User: This site on the target, a GCN5-like N-acetyltransferase from Halodesulfurarchaeum, poses a mixed chemical problem. Strands offer backbone groups for hydrogen bonding, helices add oily and aromatic side chains, and charges of both signs lie close by. A binder has to satisfy all of that at once. The starting point is a 63-residue helical minibinder.

Target sequence: MDIRDATTSDIESIRAVAEAAWRADYPDTLSADTIESGVAHWYGDPVVEMELSNPGTELLVALRDGEIVGFVHGHRAGETGTILRLHVDPAHREAGVETALFDAIEEAFTADGADTLRATVLEANDHVTELYRSRGFEQVDTERTTIDSNQYAEAVYERPA

Starting design: MDIEKLTEREKELVKKLEEYKKLKKEDPEEFKRLYEDGEISYSFAKYGDIPELKELYKELLEQ

Co-folded model of the target and the binder:
């Protein structure tokens, strides 16, 4: 399994992973139409292209046998590295992909001088919430975020780097 | 654009982007420092799929 920086050629694979993960993680929270619309907006070509050009962006992909099976998206601002989204294709979750992605983005943030790690996750996402808690994160806030004109609770987690 | 549909945090980010727009005019070297340190683009990284914030961010970069 290899972890590398994403490029614009990875966008379709990233979107496919996100859609599969959202369907597995949010079946009772998001309707099928909301998932399709939200994934198209959050992982559309112009959005991802702009993210890749922004200072502070960390967007990493995990590959198995040449296929992208997961990604993590984060951002370092000042001395804080924030994991915004972490998604793994449900078919590959038993292979340590989440752990590898988390370790890679943590290393990228700390190598860049972050002394605080932050993570955001929709409260409905038990899978990723459990990952962050197992890594020593504690919830410090709850925010509202908008997906397709509806608002959802998003937890904010932190720990020292 | 319809700001009333935004969450309170998103409304705060709209205000922050407007403050950065003013900073770019009044102190472009400080704006550049904050931009390169990821502080300004963080708003886009978190909310860039929201059309109102995406447009404000594009306007900020273009002026």
């Amino acid at each position: 399994m290899d972890i590398r920086d994403a490029t614009t050629s990875d966008i379709e694979s990233i979107r496919a992973v996100a859609e599969a993960a959202w369907r597995a993680d949010y079946p009772d929270t998001l309707s099928a139409d909301t998932i399709e619309s939200g994934v198209a907006h959050w992982y559309g070509d112009p959005v991802v292209e702009m993210e890749l050009s922004n200072p502070g962006t960390e967007l990493l992909v995990a590959l198995r046998d040449g296929e992208i099976v997961g990604f993590v998206h984060g951002h370092r601002a000042g001395e804080t590295g924030t994991i915004l989204r972490l998604h793994v294709d449900p078919a590959h979750r038993e292979a340590g992909v989440e752990t590898a992605l988390f370790d890679a983005i943590e290393e990228a943030f700390t190598a860049d001088g972050a002394d605080t790690l932050r993570a955001t996750v929709l409260e409905a996402n038990d899978h990723v919430t459990e990952l962050y808690r197992s890594r020593g994160f504690e919830q410090v806030d709850t925010e509202r975020t908008t997906i397709d004109s509806n608002q959802y609770a998003e937890a904010v987690y932190e720990r020292p780097a | 654009m319809d700001i009333e549909k935004l969450t309170e945090r998103e409304k705060e980010l709209v205000k922050k982007l407007e403050e950065y727009k003013k900073l770019k005019k009044e102190d472009p070297e400080e704006f550049k420092r904050l931009y390169e340190d990821g502080e300004i683009s963080y708003s886009f990284a978190k909310y860039g799929d929201i059309p109102e914030l995406k447009e404000l961010y594009k306007e900020l970069l273009e002026q």

What kind of evidence do we have for each mutation?

Model: Only computed evidence: the structures are models, and every ranking is a prediction drawn from how good the modelled interface looks, not a measurement. Each design is compared with the incumbent, the best one so far.

User: Take G38Y + F44W first. Gly38 is in a loop of the binder and Phe44 in its helix 3.

Model: This design comes out far behind in the prediction. In the incumbent, Gly38 makes a backbone hydrogen bond to the target's His75, while Phe44 packs against the target's Met50 and Glu51. Neither replacement is placed with confidence. Both add bulk, which may crowd the interface, but the pair can't be split.

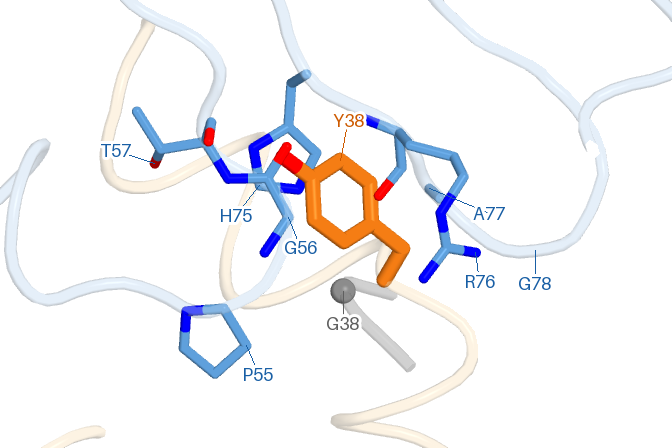
G38Y near the target's His75, Arg76, Ala77 and Gly78, with the old side chain gray, the new one orange and the target blue. Each close-up shows one of several predicted models, with close polar atoms joined by dashes; the description keeps to bonds found in a majority of the models.

User: Next is E36G + D49L. Glu36 is in helix 2 and Asp49 in the loop after helix 3.

Model: Far behind again, in the prediction. Glu36 has only a marginal contact with the target's Pro55. Asp49 does more, packing on the target's His41 and Trp42 and hydrogen-bonding to Trp42. Neither new residue gets a reliable position. Leucine can't replace that hydrogen bond, a likely part of the problem, though E36G may contribute.

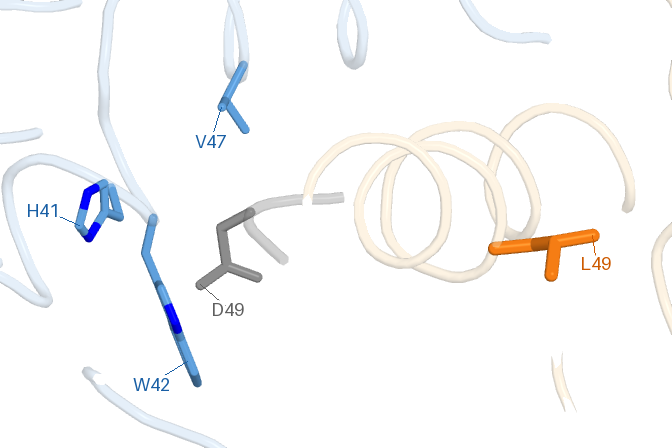
D49L beside the target's His41, Trp42 and Val47.

User: What about E39D + K46N, both in helix 3?

Model: It comes out level with the incumbent, which stays. Asp39 keeps the side-chain hydrogen bond to the backbone of the target's Gly78 but loses the packing on Ala77. Asn46 still packs on the target's Leu84, yet, being uncharged, gives up lysine's salt bridge with Glu154. Two hydrogen bonds elsewhere also vanish, so the contacts don't explain why the prediction holds steady.

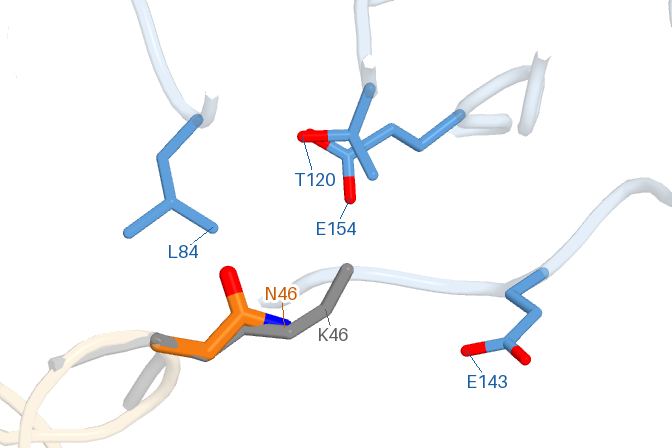
K46N with the target's Leu84, Thr120, Glu143 and Glu154.

User: Y42H changes one aromatic residue in helix 3 to another.

Model: It comes out behind in the prediction. Tyr42 packs on the target's His75, and the model has no trustworthy placement for His42. Histidine is smaller and more polar than tyrosine, so it probably covers that surface less well.

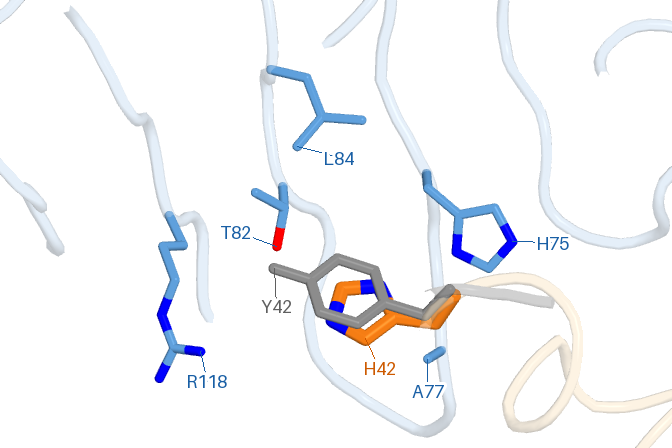
Y42H facing the target's His75, Ala77 and Leu84.

User: E39D returns, this time with A45M, also in helix 3.

Model: This pair falls behind in the prediction. Glu39 has its contacts with the target's Ala77 and Gly78; Ala45 packs on His75 and makes a backbone hydrogen bond to Arg85. Both replacements are uncertainly placed. E39D came out level alongside K46N, so suspicion leans toward A45M, whose longer side chain may not fit, but that isn't proof.

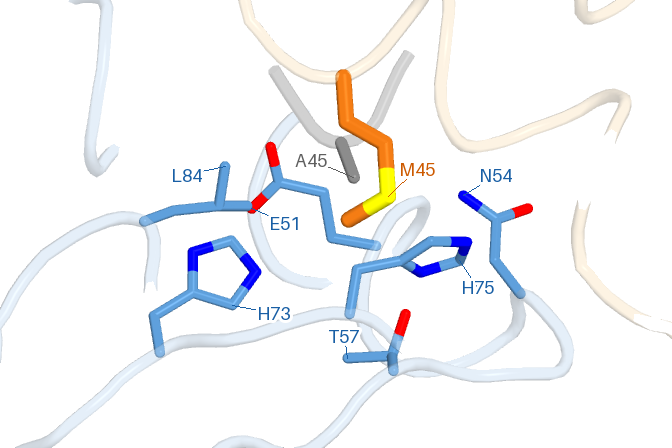
A45M near the target's Glu51, His73, His75 and Leu84.

User: D49H goes back to the loop position, alone.

Model: This one comes out ahead in the prediction and becomes the incumbent, so His49 is carried forward. It keeps the packing on the target's His41 and Trp42. The hydrogen bond to Trp42 goes, and the side chain makes one to the backbone of Thr146 instead. An aromatic ring plausibly suits these two aromatic neighbours better than a small, charged aspartate.

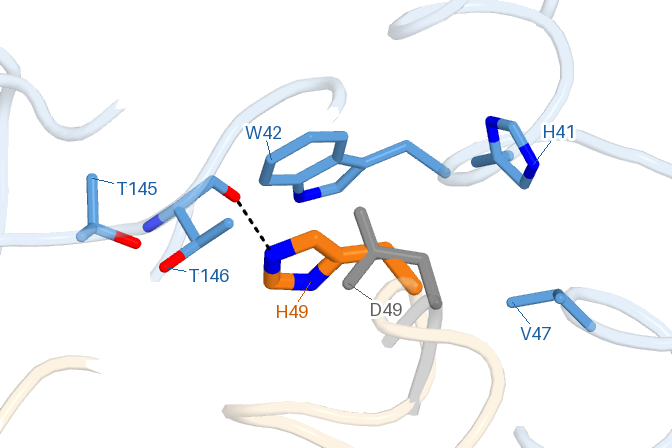
D49H between the target's His41, Trp42 and Thr146.

User: T7D, then. Thr7 is in the loop before helix 1.

Model: No real change in the prediction, and the incumbent stays. Thr7 packs on the target's Arg144 and Gln151; Asp7 hydrogen-bonds to Gln151 instead. Around it, the binder's Arg9 gains a hydrogen bond to the backbone of Arg144 but loses its salt bridge with Asp141 and its packing on Glu143. Lys5 loses a backbone hydrogen bond to Gln151. Gains and losses may roughly cancel.

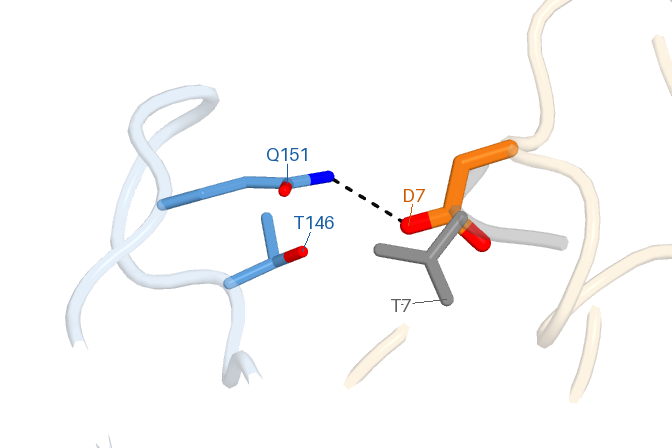
T7D with the target's Thr146 and Gln151.

User: And T7V, which swaps in an oily side chain of similar size?

Model: Also level in the prediction, so nothing is carried forward. Val7 packs on the target's Arg144 and Gln151 just as threonine does, and the binder's Pro51 picks up a contact with His41. The similar shape probably accounts for the similar result.

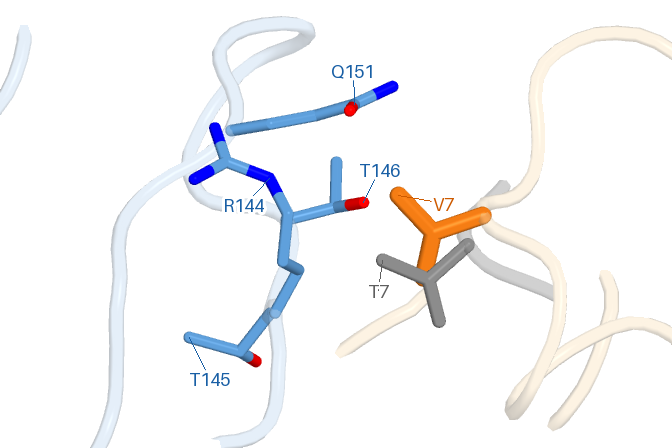
T7V near the target's Arg144, Thr146 and Gln151.

User: Y35W + F44K touches helix 2 and helix 3 together.

Model: It lands far behind in the prediction. Tyr35 packs on the target's Pro55, and Phe44 on Val47, Met50 and Glu51. Neither new side chain has a dependable position. Putting lysine's charge against the oily Val47 and Met50 is a likely cost, though Y35W could share the blame.

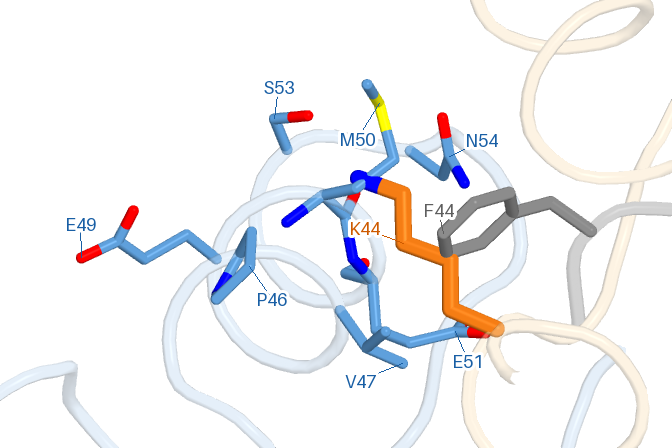
F44K facing the target's Val47, Met50 and Glu51.

User: D37R + E39L changes two acidic residues, at the end of helix 2 and in helix 3.

Model: Far behind in the prediction. Asp37 has a salt bridge with the target's Arg76 and pairs backbone to backbone with Gly78, whereas Arg37 only grazes Ala77 and Gly78. Leu39 holds no lasting contact, losing glutamate's packing on Ala77 and hydrogen bond to Gly78. Contacts from Arg9, His49 and Ile50 disappear too. Arginine facing the target's Arg76 sets like charges together, which probably hurts, but the two mutations aren't separated.

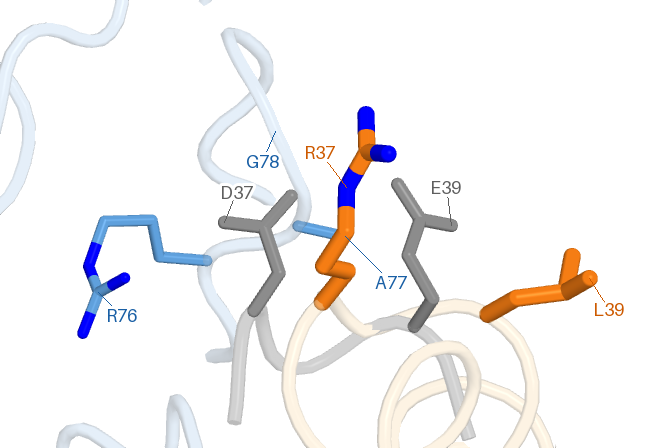
D37R and E39L beside the target's Arg76, Ala77 and Gly78.

User: Y35A trims the helix 2 tyrosine on its own.

Model: It comes out behind in the prediction. Ala35 loses the packing on the target's Pro55, most simply because it is too short to reach. The binder's Asp37 also loses both its salt bridge with Arg76 and its backbone pairing with Gly78. New contacts near the target's Thr145, Ser149 and Gln151 don't make up for this.

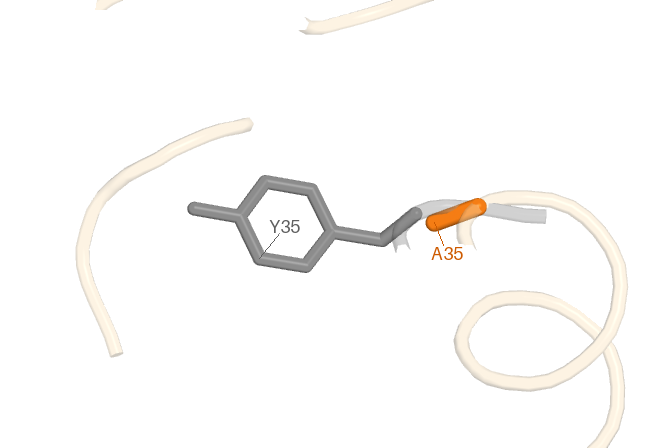
Y35A, with no target residue close enough to be drawn.

User: Now E10S + A45Q, in helices 1 and 3.

Model: Far behind in the prediction, even though Gln45 gains contacts: it packs on the target's Glu51 and His75 and hydrogen-bonds to Thr57 and His73. Ser10, however, loses glutamate's hydrogen bonds to the side chain and backbone of Thr146, perhaps because it is shorter. Other contacts, at Arg9, Tyr42 and Ile50, go as well. The pair leaves the main cause open.

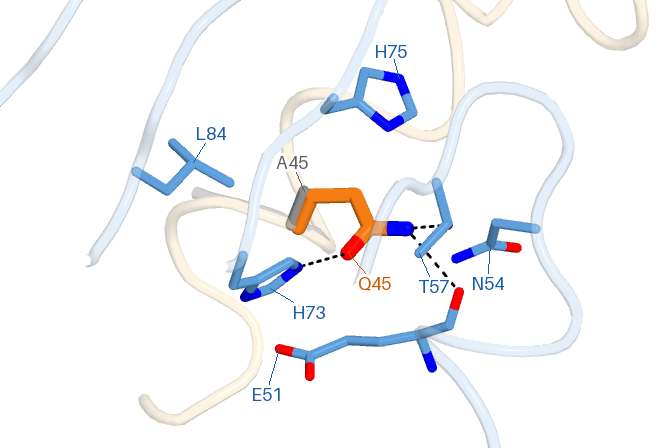
A45Q among the target's Glu51, Thr57, His73 and His75.

User: A45Q appears again, with Y42S beside it in helix 3.

Model: Another design far behind in the prediction. Tyr42 packs on the target's His75 and makes a backbone hydrogen bond to it; Ser42 has only a faint contact with His75 and Ala77. Gln45 hydrogen-bonds to His75 and packs on it and Leu84. Serine is probably too small to replace the tyrosine ring, but A45Q may also contribute.

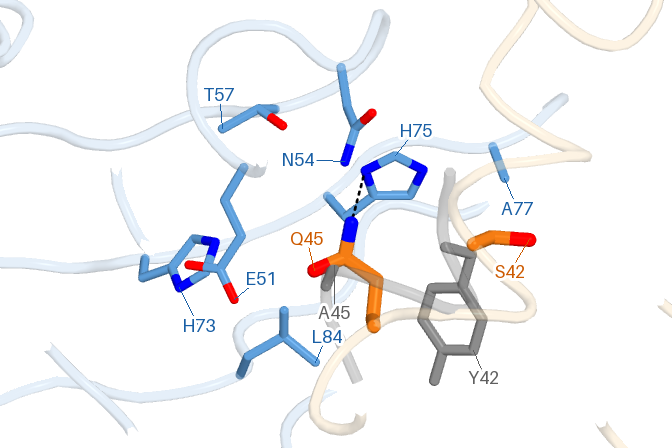
A45Q and Y42S near the target's Thr57, His75, Ala77 and Leu84.

User: K5Y + I50L changes two loop residues at once.

Model: It comes out ahead in the prediction, and both mutations carry forward in the new incumbent. Lys5 offers only a backbone hydrogen bond to the target's Gln151. Tyr5 keeps that and adds packing on Thr146 and Ser149, while Leu50 packs on Thr146 as isoleucine does. Pro51 also gains contact with His41. Tyrosine's larger surface may help, though the credit can't be divided.

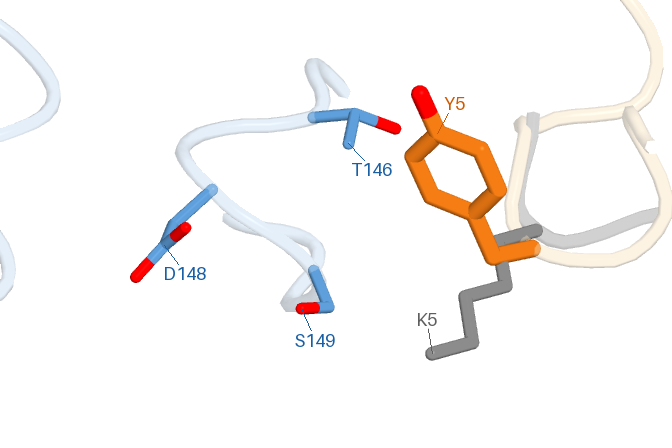
K5Y by the target's Thr146, Asp148 and Ser149.

User: Back to the first loop, with T7S.

Model: Level in the prediction; the incumbent stays. Ser7 packs on the target's Arg144 and hydrogen-bonds to its backbone, but drops the contact with Gln151. The binder's Leu6 gains a backbone hydrogen bond to Gln151. One contact may simply offset another.

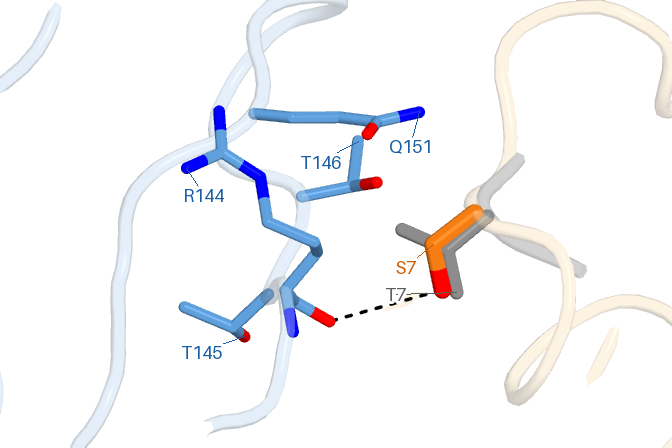
T7S with the target's Arg144, Thr146 and Gln151.

User: L13A + D37N pairs a helix 1 residue with the end of helix 2.

Model: This design comes out ahead in the prediction, so both mutations carry forward. Residue 13 has no steady target contact before or after. Asn37 keeps the backbone pairing with the target's Gly78 but, without a charge, loses the salt bridge with Arg76. Ala45 also loses a backbone hydrogen bond to Glu51. The contacts don't explain the gain.

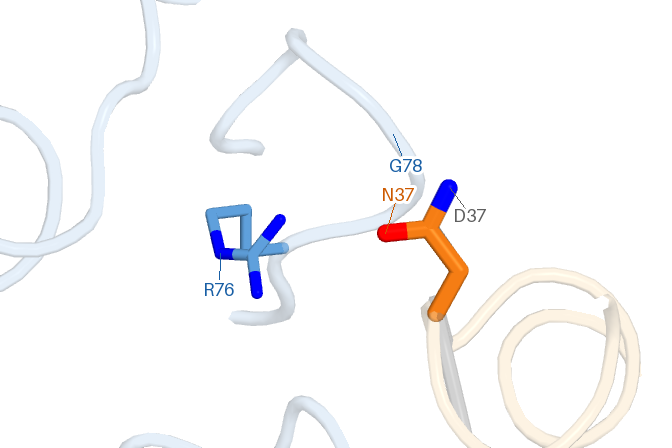
D37N beside the target's Arg76 and Gly78.

User: D2N is near the start of the binder chain.

Model: The prediction hardly moves, and the incumbent stays. Neither Asp2 nor Asn2 has a steady contact with the target, so removing the charge probably matters little here.

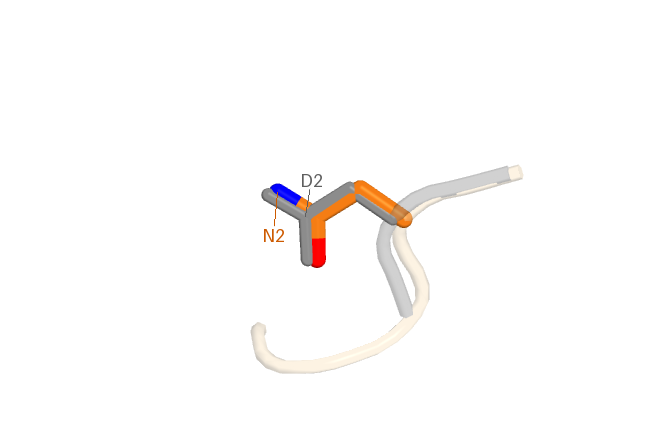
D2N, with no target residue close enough to be drawn.

User: Y35M + E39K revisits helices 2 and 3.

Model: It comes out about even in the prediction, and isn't carried forward. Met35 still packs on the target's Pro55, unlike the shorter alanine. Lys39 keeps the packing on Ala77 but loses glutamate's hydrogen bond to the backbone of Gly78. Methionine's length probably preserves the Pro55 contact.

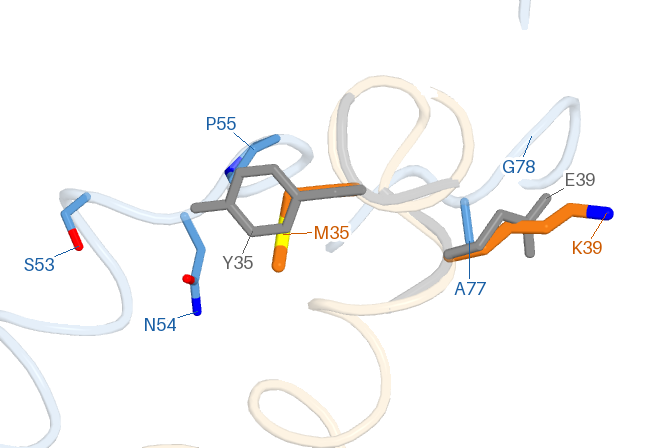
E39K and Y35M near the target's Pro55, Ala77 and Gly78.

User: Last, H49N changes the loop histidine.

Model: It comes out behind in the prediction. Asn49 keeps the packing on the target's His41 and Trp42 and the hydrogen bond to the backbone of Thr146; the only listed loss is Pro51's contact with His41. Asparagine lacks histidine's aromatic ring, which may matter, but the contacts explain little.

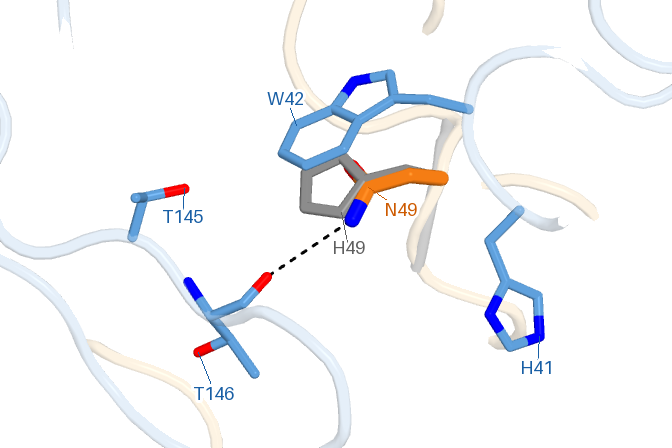
H49N by the target's His41, Trp42 and Thr146.

User: Which design is left as the best, and what does it carry?

Model: The incumbent from L13A + D37N. It combines K5Y, L13A, D37N, D49H and I50L, and comes out far ahead of the starting design in the prediction. Whether it really binds is unknown.

Final design: MDIEYLTEREKEAVKKLEEYKKLKKEDPEEFKRLYENGEISYSFAKYGHLPELKELYKELLEQ

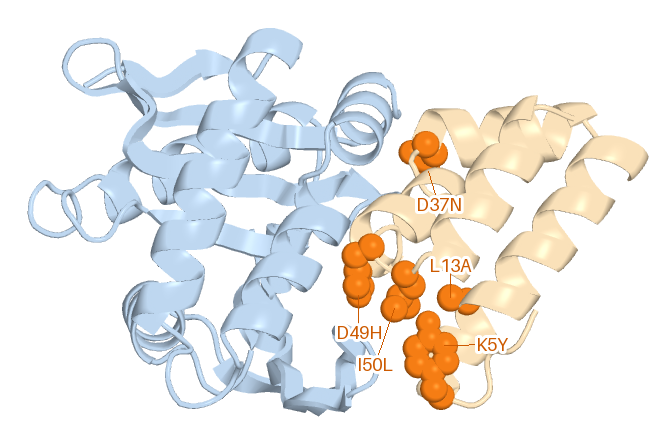
The final complex, target pale blue and binder pale orange, with the side chains that differ from the start as orange spheres.

User: So what does this target want from a binder?

Model: The predictions favor an aromatic, hydrogen-bonding side chain at position 49, against the target's His41 and Trp42. Histidine beats both aspartate and asparagine there, so polarity alone isn't enough. They also favor tyrosine at 42, over His75, and a side chain long enough to reach Pro55 at 35: tyrosine and methionine serve, alanine doesn't.

Other lessons are less certain because mutations came together. Phenylalanine at 44 suits the oily patch around Val47 and Met50, while tryptophan and lysine appear only in designs that fall far behind. Small alanine at 45 looks safer than methionine or glutamine, even when glutamine adds contacts. Glutamate at 10 is worth keeping for Thr146, and tyrosine at 5 is a promising way to cover Thr146 and Ser149. At 37, asparagine is compatible with a gain, whereas arginine near Arg76 is best avoided.

Position 7 is forgiving, accepting threonine, serine, valine or aspartate with little predicted change. Above all, counting contacts isn't enough: some designs gain them and still come out behind.